# Fitting a Helical Minibinder to an AKAP7-like Phosphoesterase Domain

A surface that mixes hydrocarbon with charge poses a double problem: a binder must cover the nonpolar groups without depriving nearby polar groups of water or a partner. The site studied here, on an A-kinase anchor protein 7-like phosphoesterase domain-containing protein from Eubacteriales, was such a surface, with leucines and tyrosines set among lysines and an arginine.

Target sequence: MKYYLVAMFDDNSYEYVEGLQKSINRKYKLSNNNTLPKPHIILDVIVDPDLDKFEEIVEKILRPYKKFKVELNGLSYIDQNNKNFNFKIENKGYIIRIARNINSTLKLSGFNVKEIEDQWNLHVPLANNNLASKTQNSKEYTATIDKIKTLTPYTLAKIDRFELWKSINNKKKTVVQTFSLRDC

Starting minibinder, 91 residues: SKKISRDDALEELQKLQAKALKKILESDDGNDDDIVIFLKGAKKAQKQLRKLAEDSGEIEEDELKQIMQQFMQNLAQAIQENHKHNHDHHH

Predicted complex (target, then binder):
Amino acid sequence: MKYYLVAMFDDNSYEYVEGLQKSINRKYKLSNNNTLPKPHIILDVIVDPDLDKFEEIVEKILRPYKKFKVELNGLSYIDQNNKNFNFKIENKGYIIRIARNINSTLKLSGFNVKEIEDQWNLHVPLANNNLASKTQNSKEYTATIDKIKTLTPYTLAKIDRFELWKSINNKKKTVVQTFSLRDC
Amino acid sequence: SKKISRDDALEELQKLQAKALKKILESDDGNDDDIVIFLKGAKKAQKQLRKLAEDSGEIEEDELKQIMQQFMQNLAQAIQENHKHNHDHHH
């Protein structure tokens, strides 16, 4: 059973990022209306974790941290075969330090942590659709990517919590643990 | 004379932009070119704000107000011109 540790946005940041997702998907027909991903940042994928031990470790690591900011700047690919698009997270500040600390601590504690392609290129999902399946040739695909890149604004967003999601199936996940960050 | 940090100013601008984007997405007009107009204007306003805050990490609240007003004015004008172009052929 796969579980996903994710960073989540405060309400104002969530609203703006979701709005950007919706607008880009609508303009470029990247998804059918019922497949738009919720804004989130995946840190780790864990198989069959001891949930009590996991909660104890992550709570201890996160305890000294307050709500913090991330920068969304540009686009990235995760998987060449699926050709999914993502908002790129700038690889600096608290988010990368926390991500590396949690990942290494879980591995040293004996958790079955799955390898993620480009683990340290953090991102926010933009679309679940395969853009290449909607375009007829590589020139159209490249031109569309370049347009989306030039139109994507820089976004400052605030992380207010981490969540552990249990994967029920490819489309359904249930929140099983929440780790709220302190106010400044 | 009152100052605001770059990050707080960006947050205020982004709240305004989120509201404007929501109105465009909810519009019955269904004009996807309004989305492109929004995205270009949002990016321009953010660049202007970040440039003003480049040296000190702060801007004046009046400067933020001017950037926000200019963003909304430019957005409204560009959307109106886009819709006006669609109606010019009725005569």

All structures and binding outcomes described here were computed rather than measured. Each trial mutated the baseline, meaning the best binder up to that point. Mutated residues always belong to the binder, and their contact partners to the target.

## Trial 1: Leu25→Phe/Leu39→Tyr

Leu25, in the binder's first helix, lay against target Lys22 and Ser23 and made a backbone hydrogen bond to Arg26. Leu39, in the second helix, touched target Leu151. Should these mutations be adopted, the prediction ran, the target would be held far more weakly.

Phe25 lost the hydrogen bond, while Tyr39 hydrogen-bonded to target Ser23 and the Leu20 backbone. Binder Ile35 and Val36 lost contacts along the same target helix, suggesting that the new rings disturbed the fit. The starting design remained the baseline.

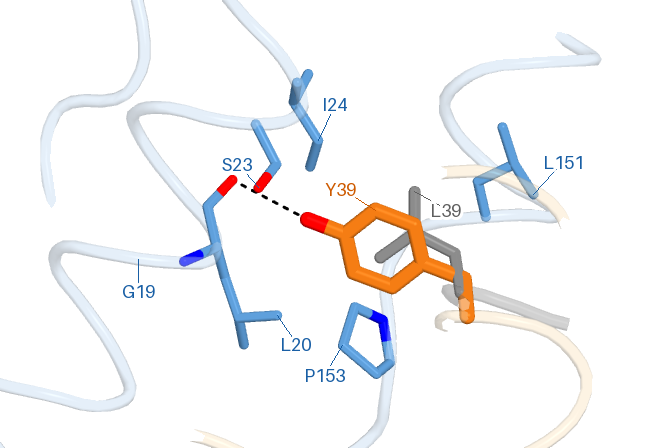
Leu39→Tyr near target Leu20, Ser23 and Pro153, with the old side chain gray, the new one orange and target residues blue. These views use one predicted model apiece and draw its polar contacts as dashes; only those that persist from model to model count as bonds in the text.

## Trial 2: Leu25→Ile/Asp32→Glu/Val36→Thr

Leu25 rested on target Lys22 and Ser23. In the second helix, Asp32 formed salt bridges with target Arg26 and Lys29, and Val36 touched Lys27 and Leu151. As a result of the mutations, predicted affinity fell sharply.

No reliable bound arrangement emerged. Even conservative changes alter branching, reach or polarity, and any of these could have been responsible.

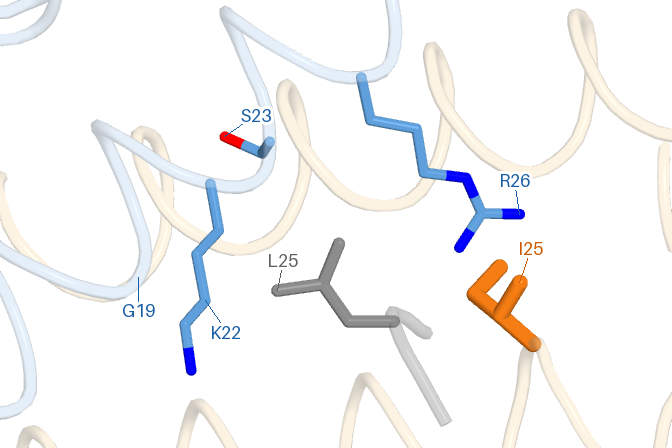
Leu25→Ile, overlaid on the baseline pose, beside target Lys22, Ser23 and Arg26.

## Trial 3: Gln17→Asn/Leu21→Trp/Asp33→Ser

In the first helix, Gln17 hydrogen-bonded to target Tyr16, and Leu21 covered Gly19, Leu20 and Ser23. Asp33, in the second, paired with target Lys27. Benchmarked against the baseline, the variant ranked far lower for predicted binding.

Its position on the target was uncertain. Tryptophan may have been too bulky, and serine could not preserve the salt bridge.

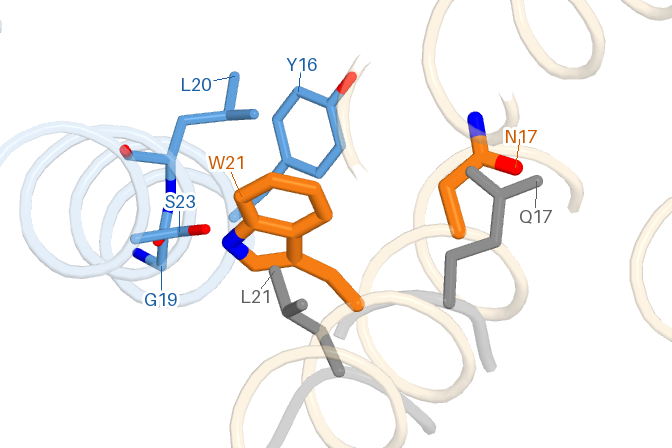
Leu21→Trp and Gln17→Asn with target Tyr16, Gly19, Leu20 and Ser23.

## Trial 4: Glu11→Tyr/Gln17→Arg/Leu39→Ile

Glu11, in the first helix, sat near the like-charged target Asp10. Gln17 bonded to target Tyr16, and Leu39 met Leu151. Following these mutations, the modelled complex showed severely impaired binding.

The variant could not be placed with confidence. Any relief of charge repulsion was apparently outweighed, though the cause was not isolated.

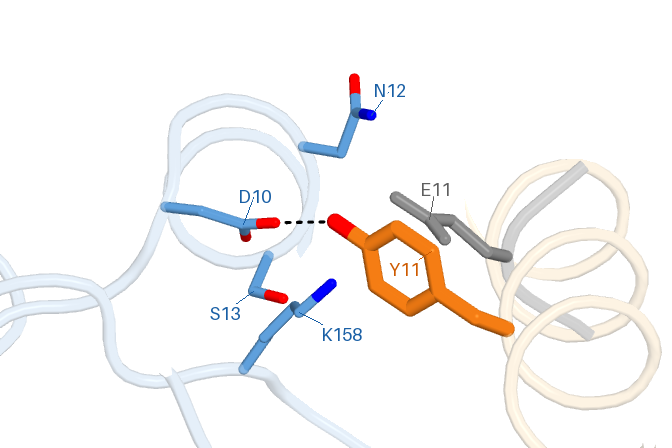
Glu11→Tyr near target Asp10, Asn12 and Lys158.

## Trial 5: Leu25→Lys/Gly30→Asn/Asp32→Tyr

Leu25 and Asp32 both engaged target Arg26, which Gly30, in the loop between the helices, only grazed. Predicted binding with these mutations worsened greatly.

No dependable pose was found. Adding a positive charge and removing a negative one plausibly suited this basic patch poorly.

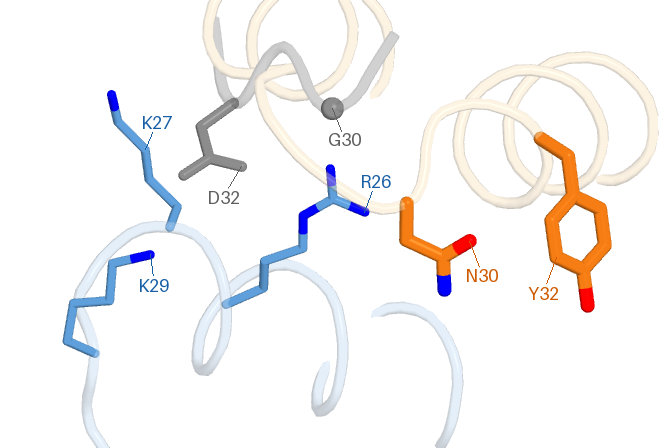
Asp32→Tyr and Gly30→Asn, superposed on the baseline pose, near target Arg26, Lys27 and Lys29.

## Trial 6: Ile24→Met/Leu39→Thr

Ile24, in the first helix, brushed target Arg26, and Leu39 touched Leu151. Were this pair adopted, the expected hold on the target would be much weaker.

Met24 made no lasting contact. Thr39 reached target Leu151 and Pro153, but binder Asp32 and Ile35 lost their contacts with Arg26. A small, polar threonine may have filled this nonpolar spot poorly.

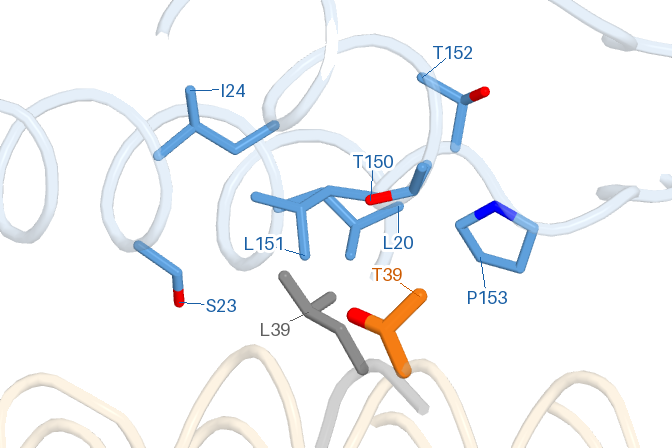
Leu39→Thr among target Leu20, Leu151 and Pro153.

## Trial 7: Glu11→Leu/Lys15→Arg/Leu39→Phe

Glu11 faced target Asp10, Lys15 in the same helix touched Asn12, and Leu39 contacted only Leu151. As a result of these mutations, predicted affinity increased.

Leu11 packed against target Leu156 and Lys158, and Arg15 kept the Asn12 contact. Phe39 spanned target Leu20, Ser23, Leu151 and Pro153. Removing a repulsion and covering more nonpolar surface probably outweighed losses such as binder Gln17's hydrogen bond, although no mutation could be credited alone. All three entered the new baseline.

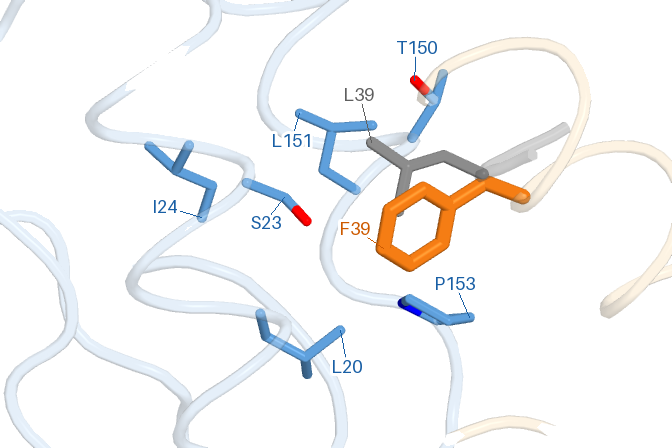
Leu39→Phe with target Leu20, Ser23, Leu151 and Pro153.

## Trial 8: Asp28→Glu/Asp29→Glu/Met72→Val

Neither the loop aspartates nor Met72, in the third helix, touched the target consistently. Benchmarked against the new baseline, the variant ranked about equally for predicted binding.

The replacements also stayed clear of the target, which probably explained the tolerance. They were not retained.

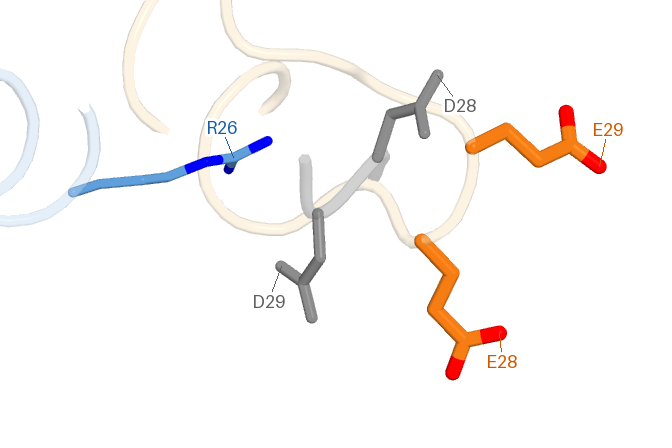
Asp28→Glu and Asp29→Glu with target Arg26.

## Trial 9: Asp29→Glu/Phe39→Met

Asp29 lay off the interface, whereas Phe39 bridged target Leu20, Ser23, Leu151 and Pro153. Following the mutations, the complex showed essentially unchanged predicted binding.

Glu29 remained uninvolved, and Met39 kept all those partners except Ser23. Nonpolar reach therefore seemed to matter more than aromaticity. The baseline kept Asp29 and Phe39.

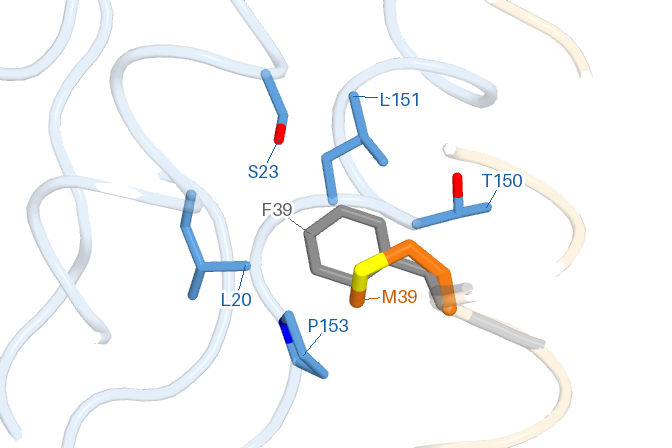
Phe39→Met beside target Leu20, Leu151 and Pro153.

## Trial 10: Leu25→Arg/Asp32→Glu

In this baseline, Leu25 covered target Gly19, Lys22 and Arg26, while Asp32 rested on Lys27. Modelled binding with the pair worsened markedly.

No trustworthy complex was obtained. Arg25 could have been repelled by the basic target residues, but Glu32 was also suspect, having appeared in trial 2.

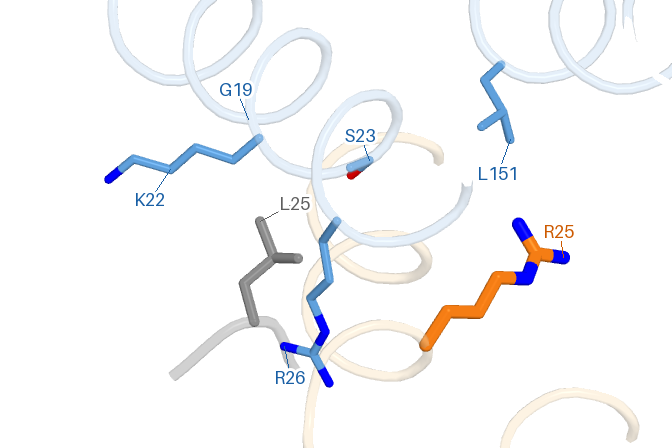
Leu25→Arg, overlaid on the baseline pose, near target Gly19, Lys22 and Arg26.

## Trial 11: Leu10→Met/Asp32→Glu

Leu10, in the first helix, packed against target Tyr154 and Leu156, and Asp32 against Lys27. Should both mutations be adopted, the target was predicted to be held far more weakly.

The pose was again unresolved. Glu32 had now featured in three steep declines, hinting that length mattered there as well as charge, though Met10 may have contributed.

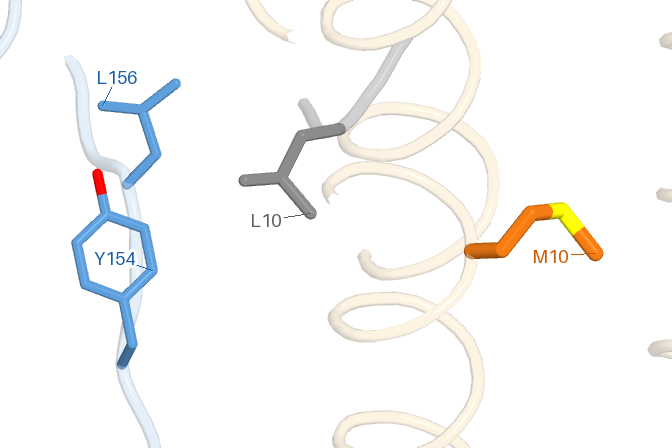
Leu10→Met, placed on the baseline pose, with target Tyr154 and Leu156.

## Trial 12: Leu25→Gln/Asp29→Asn/Phe39→Asp

Leu25 lay along target Gly19, Lys22 and Arg26, Asp29 had no steady partner, and Phe39 filled the patch around Leu20 and Pro153. As a result of the mutations, computed affinity dropped steeply.

Gln25 hydrogen-bonded to target Ser23 and the Gly19 backbone but left Arg26. Asn29 stayed free, and Asp39 retained only target Leu151. The new bonds probably could not repay the lost packing and the cost of a carboxylate in nonpolar surroundings.

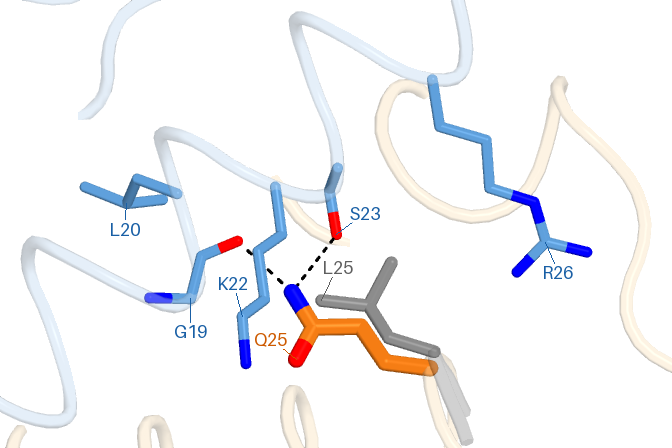
Leu25→Gln with target Gly19, Lys22, Ser23 and Arg26.

## Trial 13: Lys22→Phe/Leu25→Ala/Asp29→Lys

Binder Lys22, in the first helix, skimmed target Glu15. Leu25 covered target Gly19, Lys22 and Arg26, and Asp29 made no stable contact. Against the baseline, the variant ranked far lower for predicted binding.

It had no well-defined pose. Alanine may have left Leu25's space unfilled, while Lys29 added positive charge to a loop near the target's basic patch.

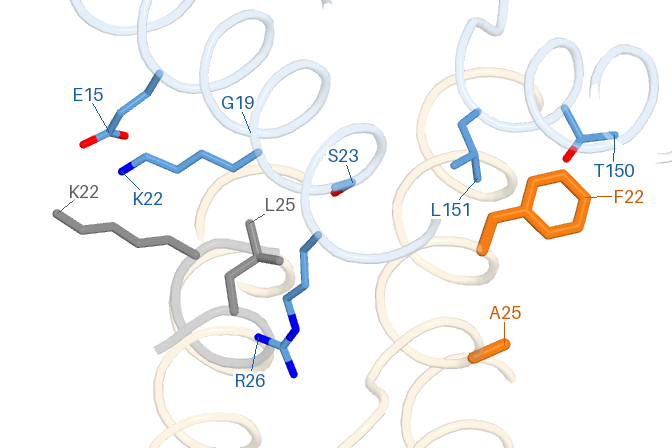
Leu25→Ala and Lys22→Phe, superposed on the baseline pose, near target Glu15, Lys22 and Arg26.

## Trial 14: Gln14→Tyr/Leu25→Arg

Gln14, in the first helix, touched target Tyr16 and Thr155 and hydrogen-bonded to the Leu156 backbone. Leu25 made its backbone bond to target Arg26. Following these mutations, the complex showed greatly impaired predicted binding.

The placement was unreliable. Tyrosine probably could not reproduce the amide's hydrogen bond, and Arg25 carried the same potential repulsion as in trial 10.

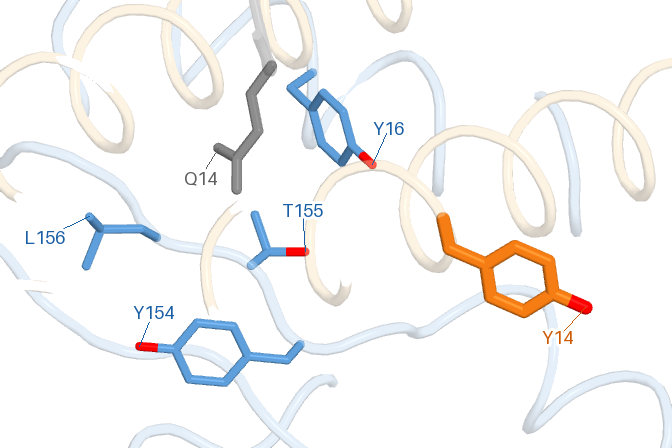
Gln14→Tyr, overlaid on the baseline pose, beside target Tyr16, Thr155 and Leu156.

## Trial 15: Phe38→Trp/Arg50→Phe

Phe38 and Arg50, both in the second helix, lacked steady target contacts in the baseline. Predicted binding with these mutations improved.

Trp38 reached target Tyr16 and Leu20, Phe50 packed against Tyr154, and binder Phe39 gained a contact with target Ile24. The rings appeared to extend the nonpolar interface, although their separate contributions were unknown. Both were carried forward.

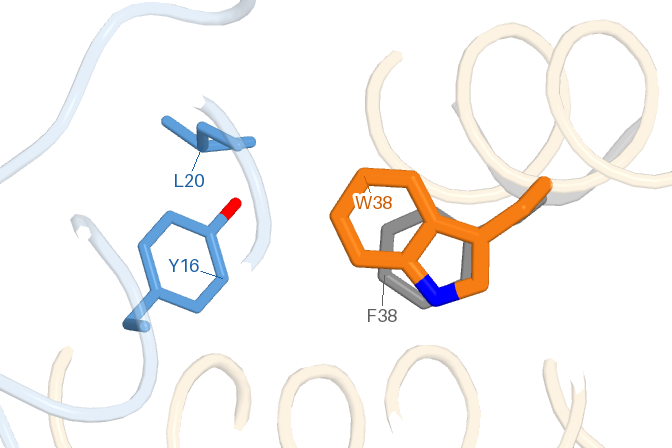
Phe38→Trp with target Tyr16 and Leu20.

## What the target wants from a binder

The best design overall carried Glu11→Leu/Lys15→Arg/Phe38→Trp/Leu39→Phe/Arg50→Phe. It ranked far above the start for predicted binding, with a confidently modelled interface.

Final sequence: SKKISRDDALLELQRLQAKALKKILESDDGNDDDIVIWFKGAKKAQKQLFKLAEDSGEIEEDELKQIMQQFMQNLAQAIQENHKHNHDHHH

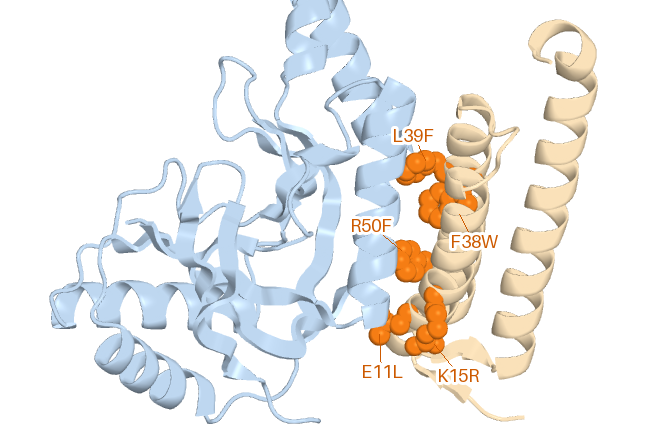
The final complex, with the target pale blue, the binder pale orange and side chains that differ from the start as orange spheres.

The predictions favored a long nonpolar side chain, phenylalanine or methionine, at binder position 39, spanning target Leu20, Leu151 and Pro153. They also favored, in combination, tryptophan at 38 against target Tyr16 and Leu20, phenylalanine at 50 against Tyr154, and leucine at 11 against Leu156.

Polar binder residues anchored the edges: Asp7, Asp32 and Asp33 paired with target Lys69, Lys29 and Lys27, respectively, while Gln14, Lys43 and Gln46 hydrogen-bonded to the target backbone. Binder Leu21, Leu25 and Ile35 lined the target helix around Ser23.

The predictions argued for keeping binder Leu25 and Asp32, since every variant altering either fared far worse, although neither was mutated alone. With the same caveat, they argued against small polar or acidic residues at position 39 and against added positive charge facing the target's basic patch around Arg26.